The target is the Rieske domain of chloroplastic choline monooxygenase from Atriplex hortensis. The site is a largely hydrophobic patch of strands and loops, approached here by a 73-residue minibinder with three helices.

Target sequence: WQVAGYSDQVKEANQYFTGTLGNVEYLVCRDGEGKVHAFHNVCTHRASILACGSGKKSCFVCPYHGWVYGMNGSLTKASKATPEQSLNPDELGLVPLKVAVWGPFILI

Starting binder: MPFSKRELRIMRYHMNRILALIDNKKYISDLDLMYRLIRENLDIIVRILRKNGYSEQQIQELKDQVYHHADNA

Structure prediction before any mutation:
């Protein structure tokens, strides 16, 4: 576990921040139900960086082919998906990281 | 509650020291020393939390999370 950020960075629904710990590019966000999630900051289509900086969004959109991910990491829209990808959309969500919220700290 | 940049740096440094001690628990022969070092680092964080308006209940919740993690490592 390491400190990845602070709870104030995701105090409201749809807030997110990104960072790097060693070689891991990560994304932390709060969903509409108030749950904090962490993911590898990588689109599951072409392995591109999914998000930059920090801010507030209702979804993440991959810049290459417009795949759309919910704040809980689920793949909600997959344009130009192969038939195999369309059969197994649940396997194509963002890759989760373990996350803990300890007072002011967010740990990954 | 916004912490200063200096306060964030201090809190991050000391929390990462705590987490490193816990992550290496299996290599530590003197567990009494490990828990003493955890407490020393945590006391510095707690002082900053109190200064910034954290309640004693919020502070105790953080302490409980730290020691629960240490106990189960």
């Amino acid at each position: 576990w390491q400190v990845a950020g602070y709870s104030d960075q995701v105090k409201e629904a749809n807030q997110y921040f990104t960072g790097t710990l060693g070689n891991v590019e990560y994304l932390v966000c709060r969903d509409g139900e108030g749950k904090v999630h962490a993911f590898h900051n990588v689109c599951t289509h072409r392995a591109s960086i999914l998000a930059c900086g920090s801010g507030k969004k209702s979804c993440f959109v991959c810049p290459y082919h417009g795949w759309v991910y919910g704040m809980n990491g689920s793949l909600t829209k997959a344009s130009k998906a192969t038939p195999e990808q369309s059969l197994n959309p649940d396997e194509l969500g963002l890759v989760p990281l373990k996350v803990a919220v300890w007072g002011p700290f967010i740990l990954i | 509650m916004p912490f200063s940049k200096r306060e964030l740096r201090i809190m991050r440094y000391h929390m990462n020291r705590i987490l490193a001690l816990i992550d290496n628990k299996k290599y530590i022969s003197d567990l009494d020393l490990m828990y003493r070092l955890i407490r020393e680092n945590l006391d510095i964080i707690v002082r900053i939390l109190r200064k910034n308006g954290y309640s004693e209940q919020q502070i105790q919740e953080l302490k409980d999370q730290v020691y629960h993690h240490a106990d189960n490592a």

Binder helix 1 lies along target W1, Q2, V3 and Y6, and all three helices gather around target W102, P104 and F105. Every structure described here is computed, and every gain, loss or lack of change is likewise an estimate, not a measurement. Each mutant is made from the working design, the best binder so far, and compared with it.

What does Q65I do in helix 3, where the glutamine touches target W102 and hydrogen-bonds to the backbone of target V101? Predicted affinity increases slightly, and this becomes the working design. Isoleucine keeps the tryptophan contact without the hydrogen bond, while binder F3 leaves target P104. A nonpolar neighbor may suit the indole ring well enough to offset those losses.

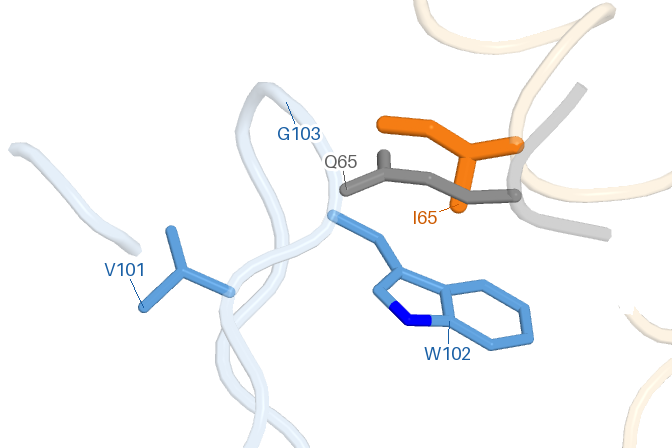
Q65I beside target V101, W102 and G103, with the old side chain gray, the new one orange and target residues blue. In every panel, a dashed line is a polar contact in that particular model; only those that persist from model to model count as bonds in the text.

Binder H69, a turn further along, also rests on target W102. How does H69Y fare? It comes out about level in the prediction and is not kept. Tyrosine stays on target W102 and adds packing and a hydrogen bond with target W1, so extra contacts need not bring a gain.

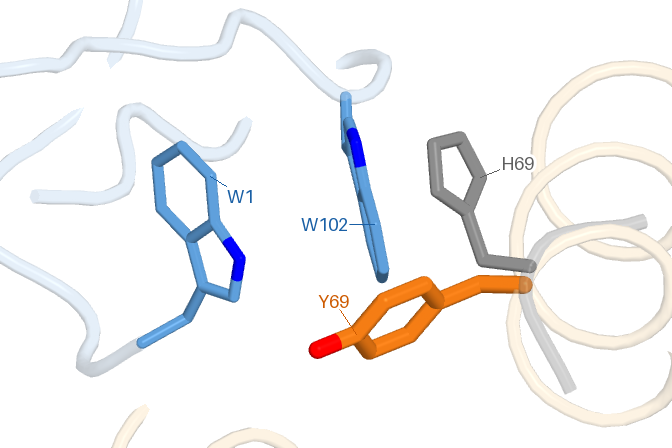
H69Y with target W1 and W102.

What if R12A, L49M and H69F are combined? In helix 1, R12 touches target V3 and hydrogen-bonds to its backbone; L49 in helix 2 meets target P104, and H69 meets target W102. Predicted affinity hardly moves, and the working design stands. Each replacement keeps its packing partner, but alanine loses the hydrogen bond, which suggests that the bond is dispensable or its loss is offset.

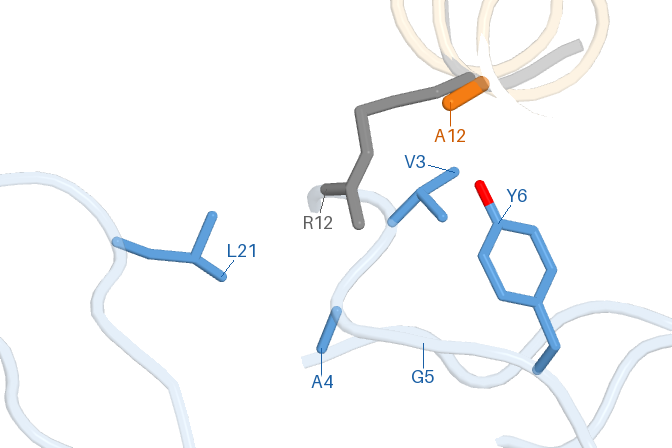
R12A near target V3, A4, G5 and Y6.

How does the binder respond to M11Y, R12V and H69L, which replace side chains lying against target F105, V3 and W102, respectively? The mutant is predicted to bind far worse and is dropped. It cannot be placed reliably on the target. Tyrosine might crowd the interface under helix 1, or valine might weaken that helix, but no mutation can be singled out.

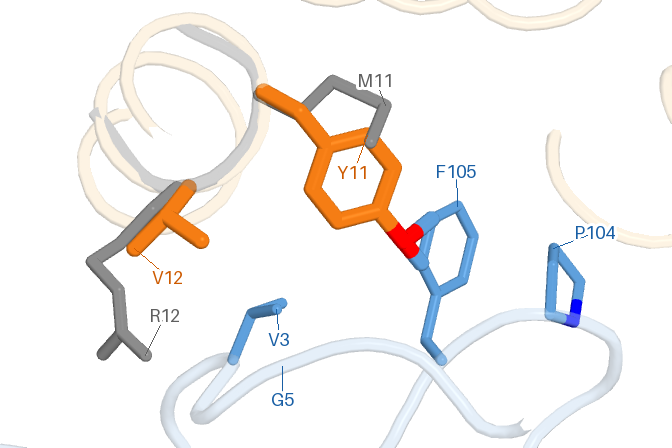
M11Y and R12V near target V3, G5, P104 and F105, with the old binder laid onto the new pose.

What follows from M11L, M15Y, I65T and H69K? Both methionines touch target F105, M15 also touches target V3, and the other two residues meet target W102. This mutant comes out far behind in the prediction and is discarded. The binder shifts: Y15 hydrogen-bonds to the backbone of target W1, while binder L8 and N16 lose their hydrogen bonds to target Y6 and V3. The larger ring at 15 may displace helix 1, although the other mutations could contribute.

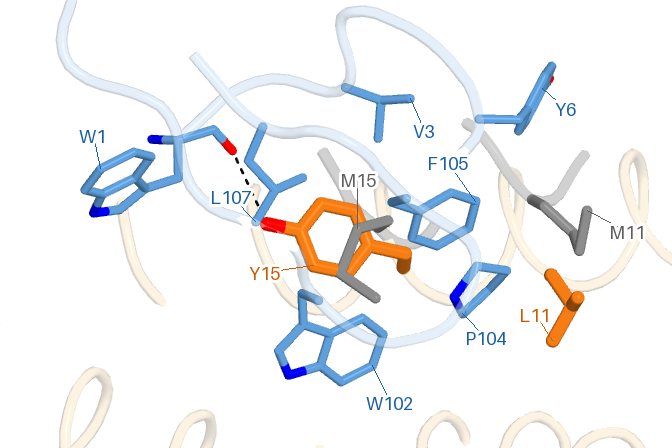
M15Y and M11L among target W1, V3, Y6, W102, P104, F105 and L107.

What do L8Q, R36K, Q58E and H69F do together? In helix 1, L8 lies against target Y6 and hydrogen-bonds to it through its own backbone. H69 touches target W102, while R36 and Q58 have no lasting target partner. The mutant is predicted to bind better, and all four mutations carry forward. Q8 and F69 preserve the old contacts, and binder M1, P2 and F3 now reach target Q9, D8 and Y6, respectively. This settling of the N-terminus may explain the gain, though its cause is not isolated.

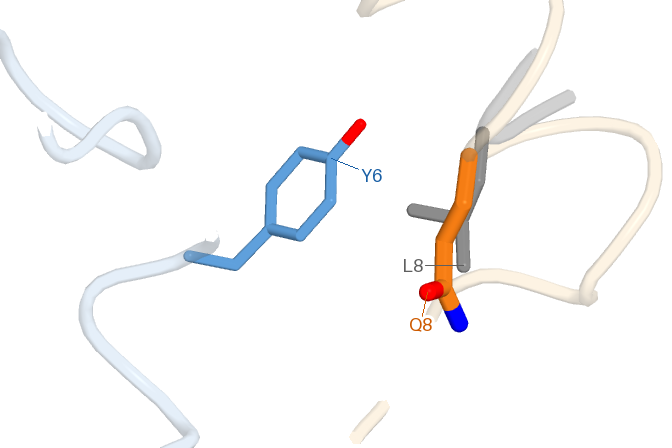
L8Q beside target Y6.

R12, M15 and N16 of the binder all touch target V3, with R12 and N16 hydrogen-bonding to its backbone and M15 also reaching target W102 and F105. What is the effect of R12M, M15Q and N16I? Predicted affinity decreases sharply, and none is kept. No dependable bound arrangement emerges. Since losing R12 was tolerated earlier, the likelier causes are a polar amide in the hydrophobic center and the removal of the N16 hydrogen bond.

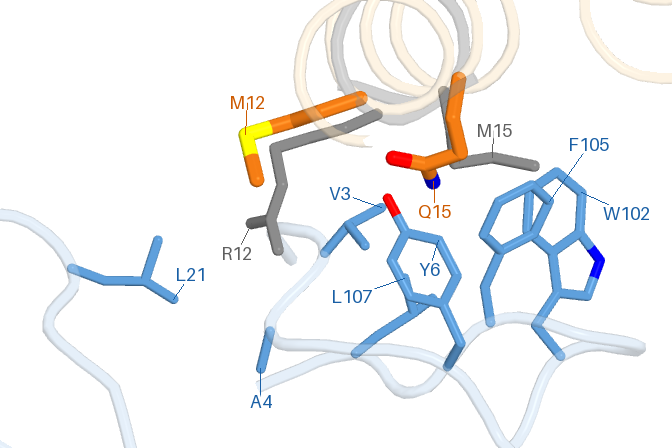
M15Q and R12M with target V3, A4, Y6, W102, F105 and L107.

What about Q8V alone, at the residue that both touches and hydrogen-bonds to target Y6? It is predicted to bind far worse, so glutamine stays. Valine still touches the ring, but the backbone hydrogen bond disappears, and binder M1 and P2 lose several contacts. Valine branches next to the backbone and favors helices less than leucine or glutamine, so it may distort this end of helix 1.

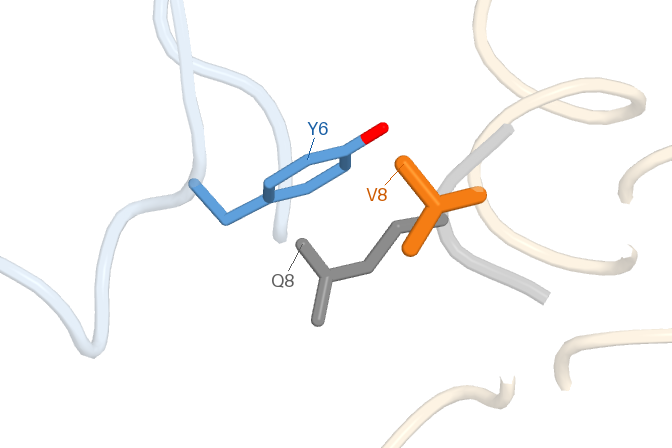
Q8V beside target Y6.

Binder I22 in helix 1 only grazes target W102. What does I22F change? Predicted affinity stays about the same, and isoleucine is retained. Phenylalanine makes fuller contact with target W102, but binder M15 loses touch with that ring and binder D23 loses its hydrogen bond to target W1. The gains and losses may cancel.

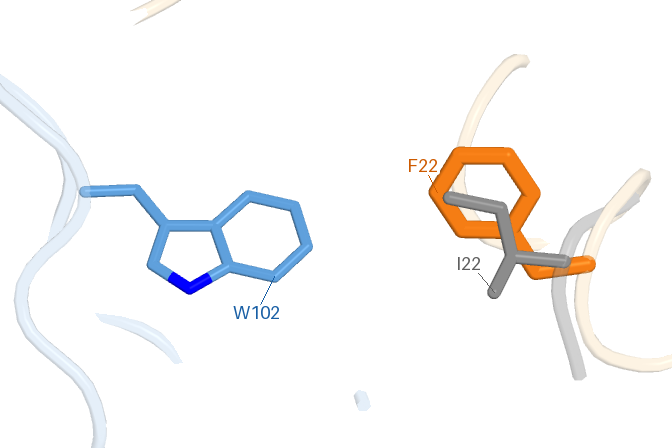
I22F beside target W102.

How do K5M, R12A and F69S fare together? K5 has no regular target partner, R12 hydrogen-bonds to the backbone of target V3 and A4, and F69 leans on target W102. The mutant comes out slightly ahead in the prediction and becomes the working design. A12 and S69 still touch target V3 and W102, respectively, the arginine's hydrogen bonds are gone, and M5 gains no partner. These contacts do not explain the improvement.

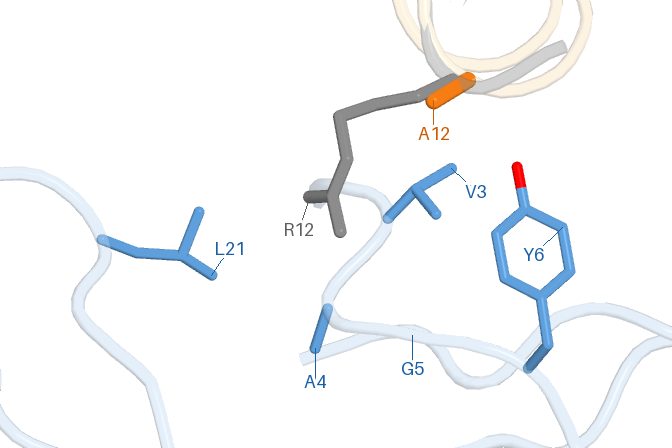
R12A near target V3, A4, G5 and Y6.

What happens with M5K, L49M and S69F, given that M5 stays clear of the target, L49 just brushes target P104 and S69 touches target W102? The prediction is essentially unchanged, as is the working design. M49 engages target P104 more fully and F69 sits on target W102, while binder M11 loses target Y6. Packing seems merely to be redistributed.

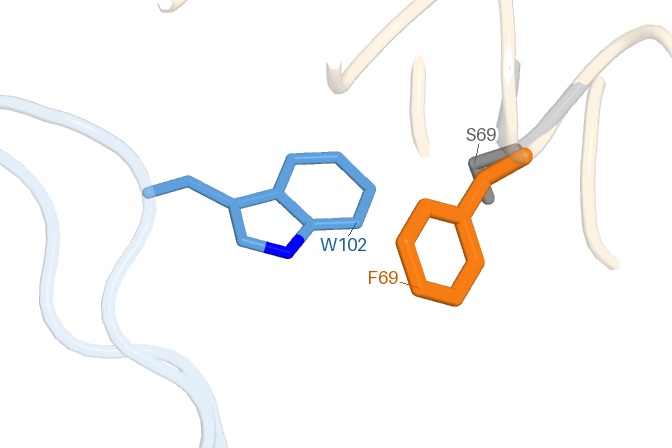
S69F beside target W102.

And if S69F, beside target W102, comes with L37K and R47K, at helix 2 positions lacking steady target contacts? Predicted affinity again holds level, and the mutant is set aside. Neither lysine engages the target, and phenylalanine has the same partner as serine, suggesting that extra bulk at 69 adds little.

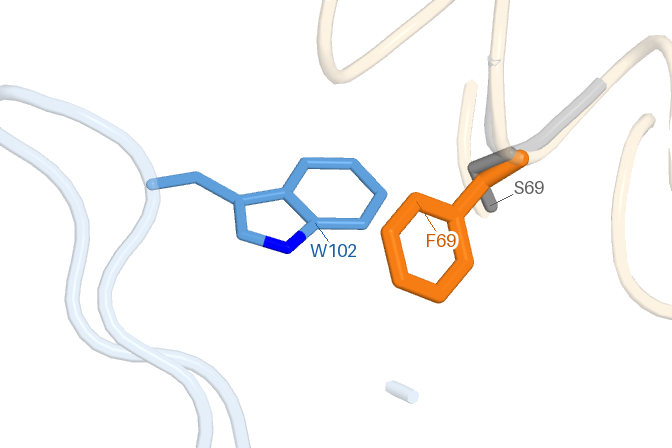
S69F with target W102.

What does S69T alone do at that contact with target W102? It is predicted to bind about equally well, so serine remains. Threonine touches the same ring, and its added methyl group appears to matter little.

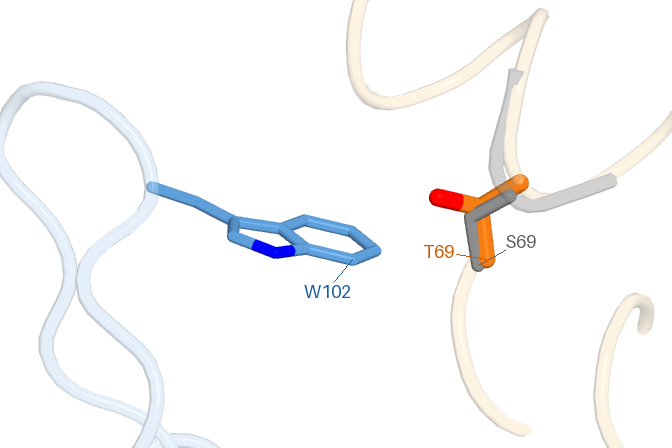
S69T beside target W102.

Where do Q8I, M11I and Y54M lead? Q8 hydrogen-bonds to target Y6, M11 touches target Y6 and F105, and loop residue Y54 covers target P104. The mutant falls far behind in the prediction and is dropped. Its position on the target is too uncertain to assign contacts. Isoleucine at 8 branches as valine does and may cause similar trouble, though the other mutations could also disturb packing.

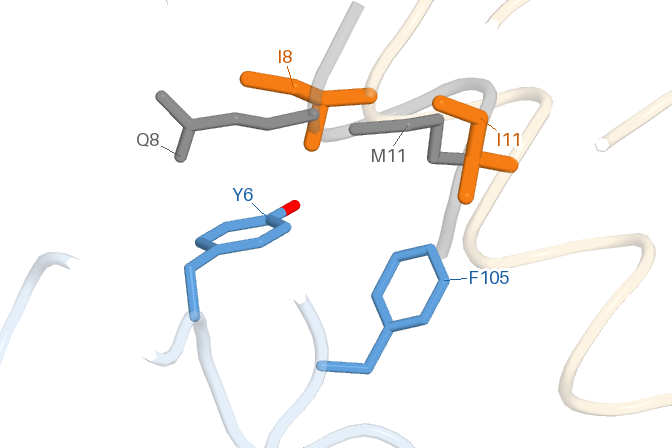
M11I and Q8I with target Y6 and F105.

What results from E7D, A12R, L37K and S69H? E7 and L37 make no persistent target contact, while A12 touches target V3 and S69 touches target W102. The prediction is roughly a tie, and the working design stays. Arginine restores hydrogen bonds to the backbone of target V3 and A4, and histidine keeps target W102. Binder M1 and P2 lose contacts, however, which may offset any benefit.

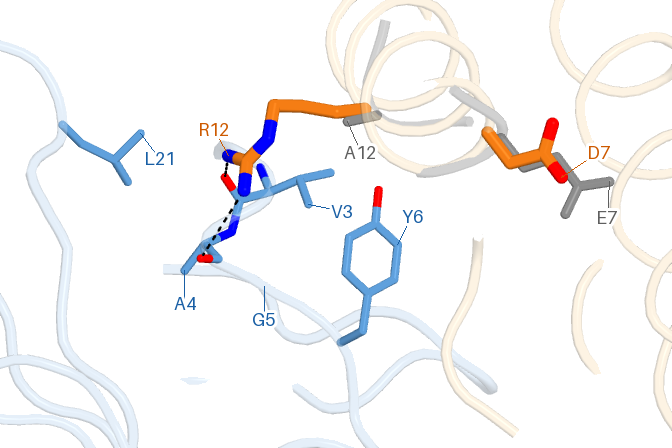
A12R and E7D with target V3, A4, G5 and Y6.

How does A12N, replacing the alanine against target V3, compare? Predicted affinity shows no clear change, and alanine is kept. Asparagine trades that contact for a hydrogen bond to target Y6, consistent with hydrogen bonds at position 12 offering little net benefit.

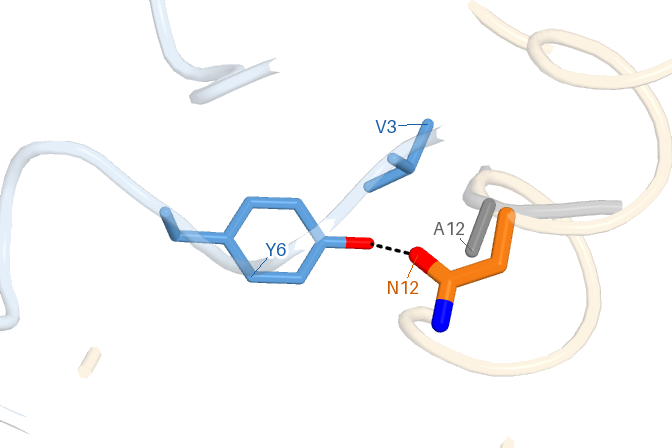
A12N with target V3 and Y6.

The best design overall carries K5M, L8Q, R12A, R36K, Q58E, Q65I and H69S relative to the start. It is predicted to bind far better than the starting binder, with a confidently modelled interface.

Final binder: MPFSMREQRIMAYHMNRILALIDNKKYISDLDLMYKLIRENLDIIVRILRKNGYSEQEIQELKDIVYHSADNA

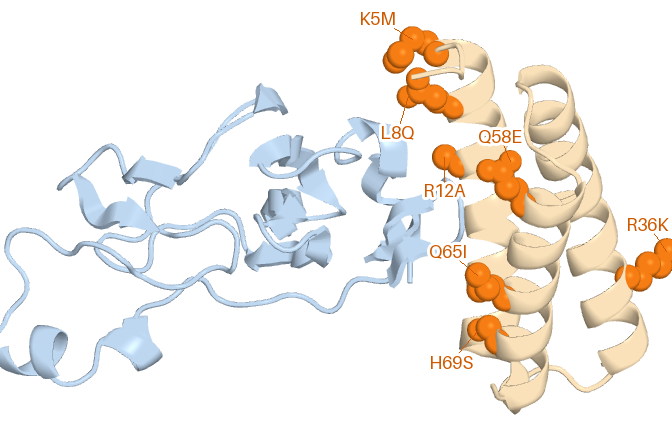
The final complex, with the target pale blue, the binder pale orange and side chains that differ from the start as orange spheres.

The predictions favor a binder that covers target V3, W102, P104 and F105 with largely nonpolar side chains: M11, M15 and L19 in helix 1, supported by I45, Y54, L62, I65 and V66. Among these, only I65 has a gain of its own, a slight one. Binder N16 and D23 supply hydrogen bonds to the target backbone, and Q8 holds target Y6, with the binder's N-terminus settled nearby. Positions 12 and 69 accept varied side chains, and alanine and serine suffice.

The clearest thing to avoid is valine at binder position 8, and probably isoleucine too. The predictions also favor keeping M11, M15, N16 and Y54, although these were replaced only alongside other mutations. Added bulk or hydrogen bonds at 12, 22 and 69 bring no clear predicted gain.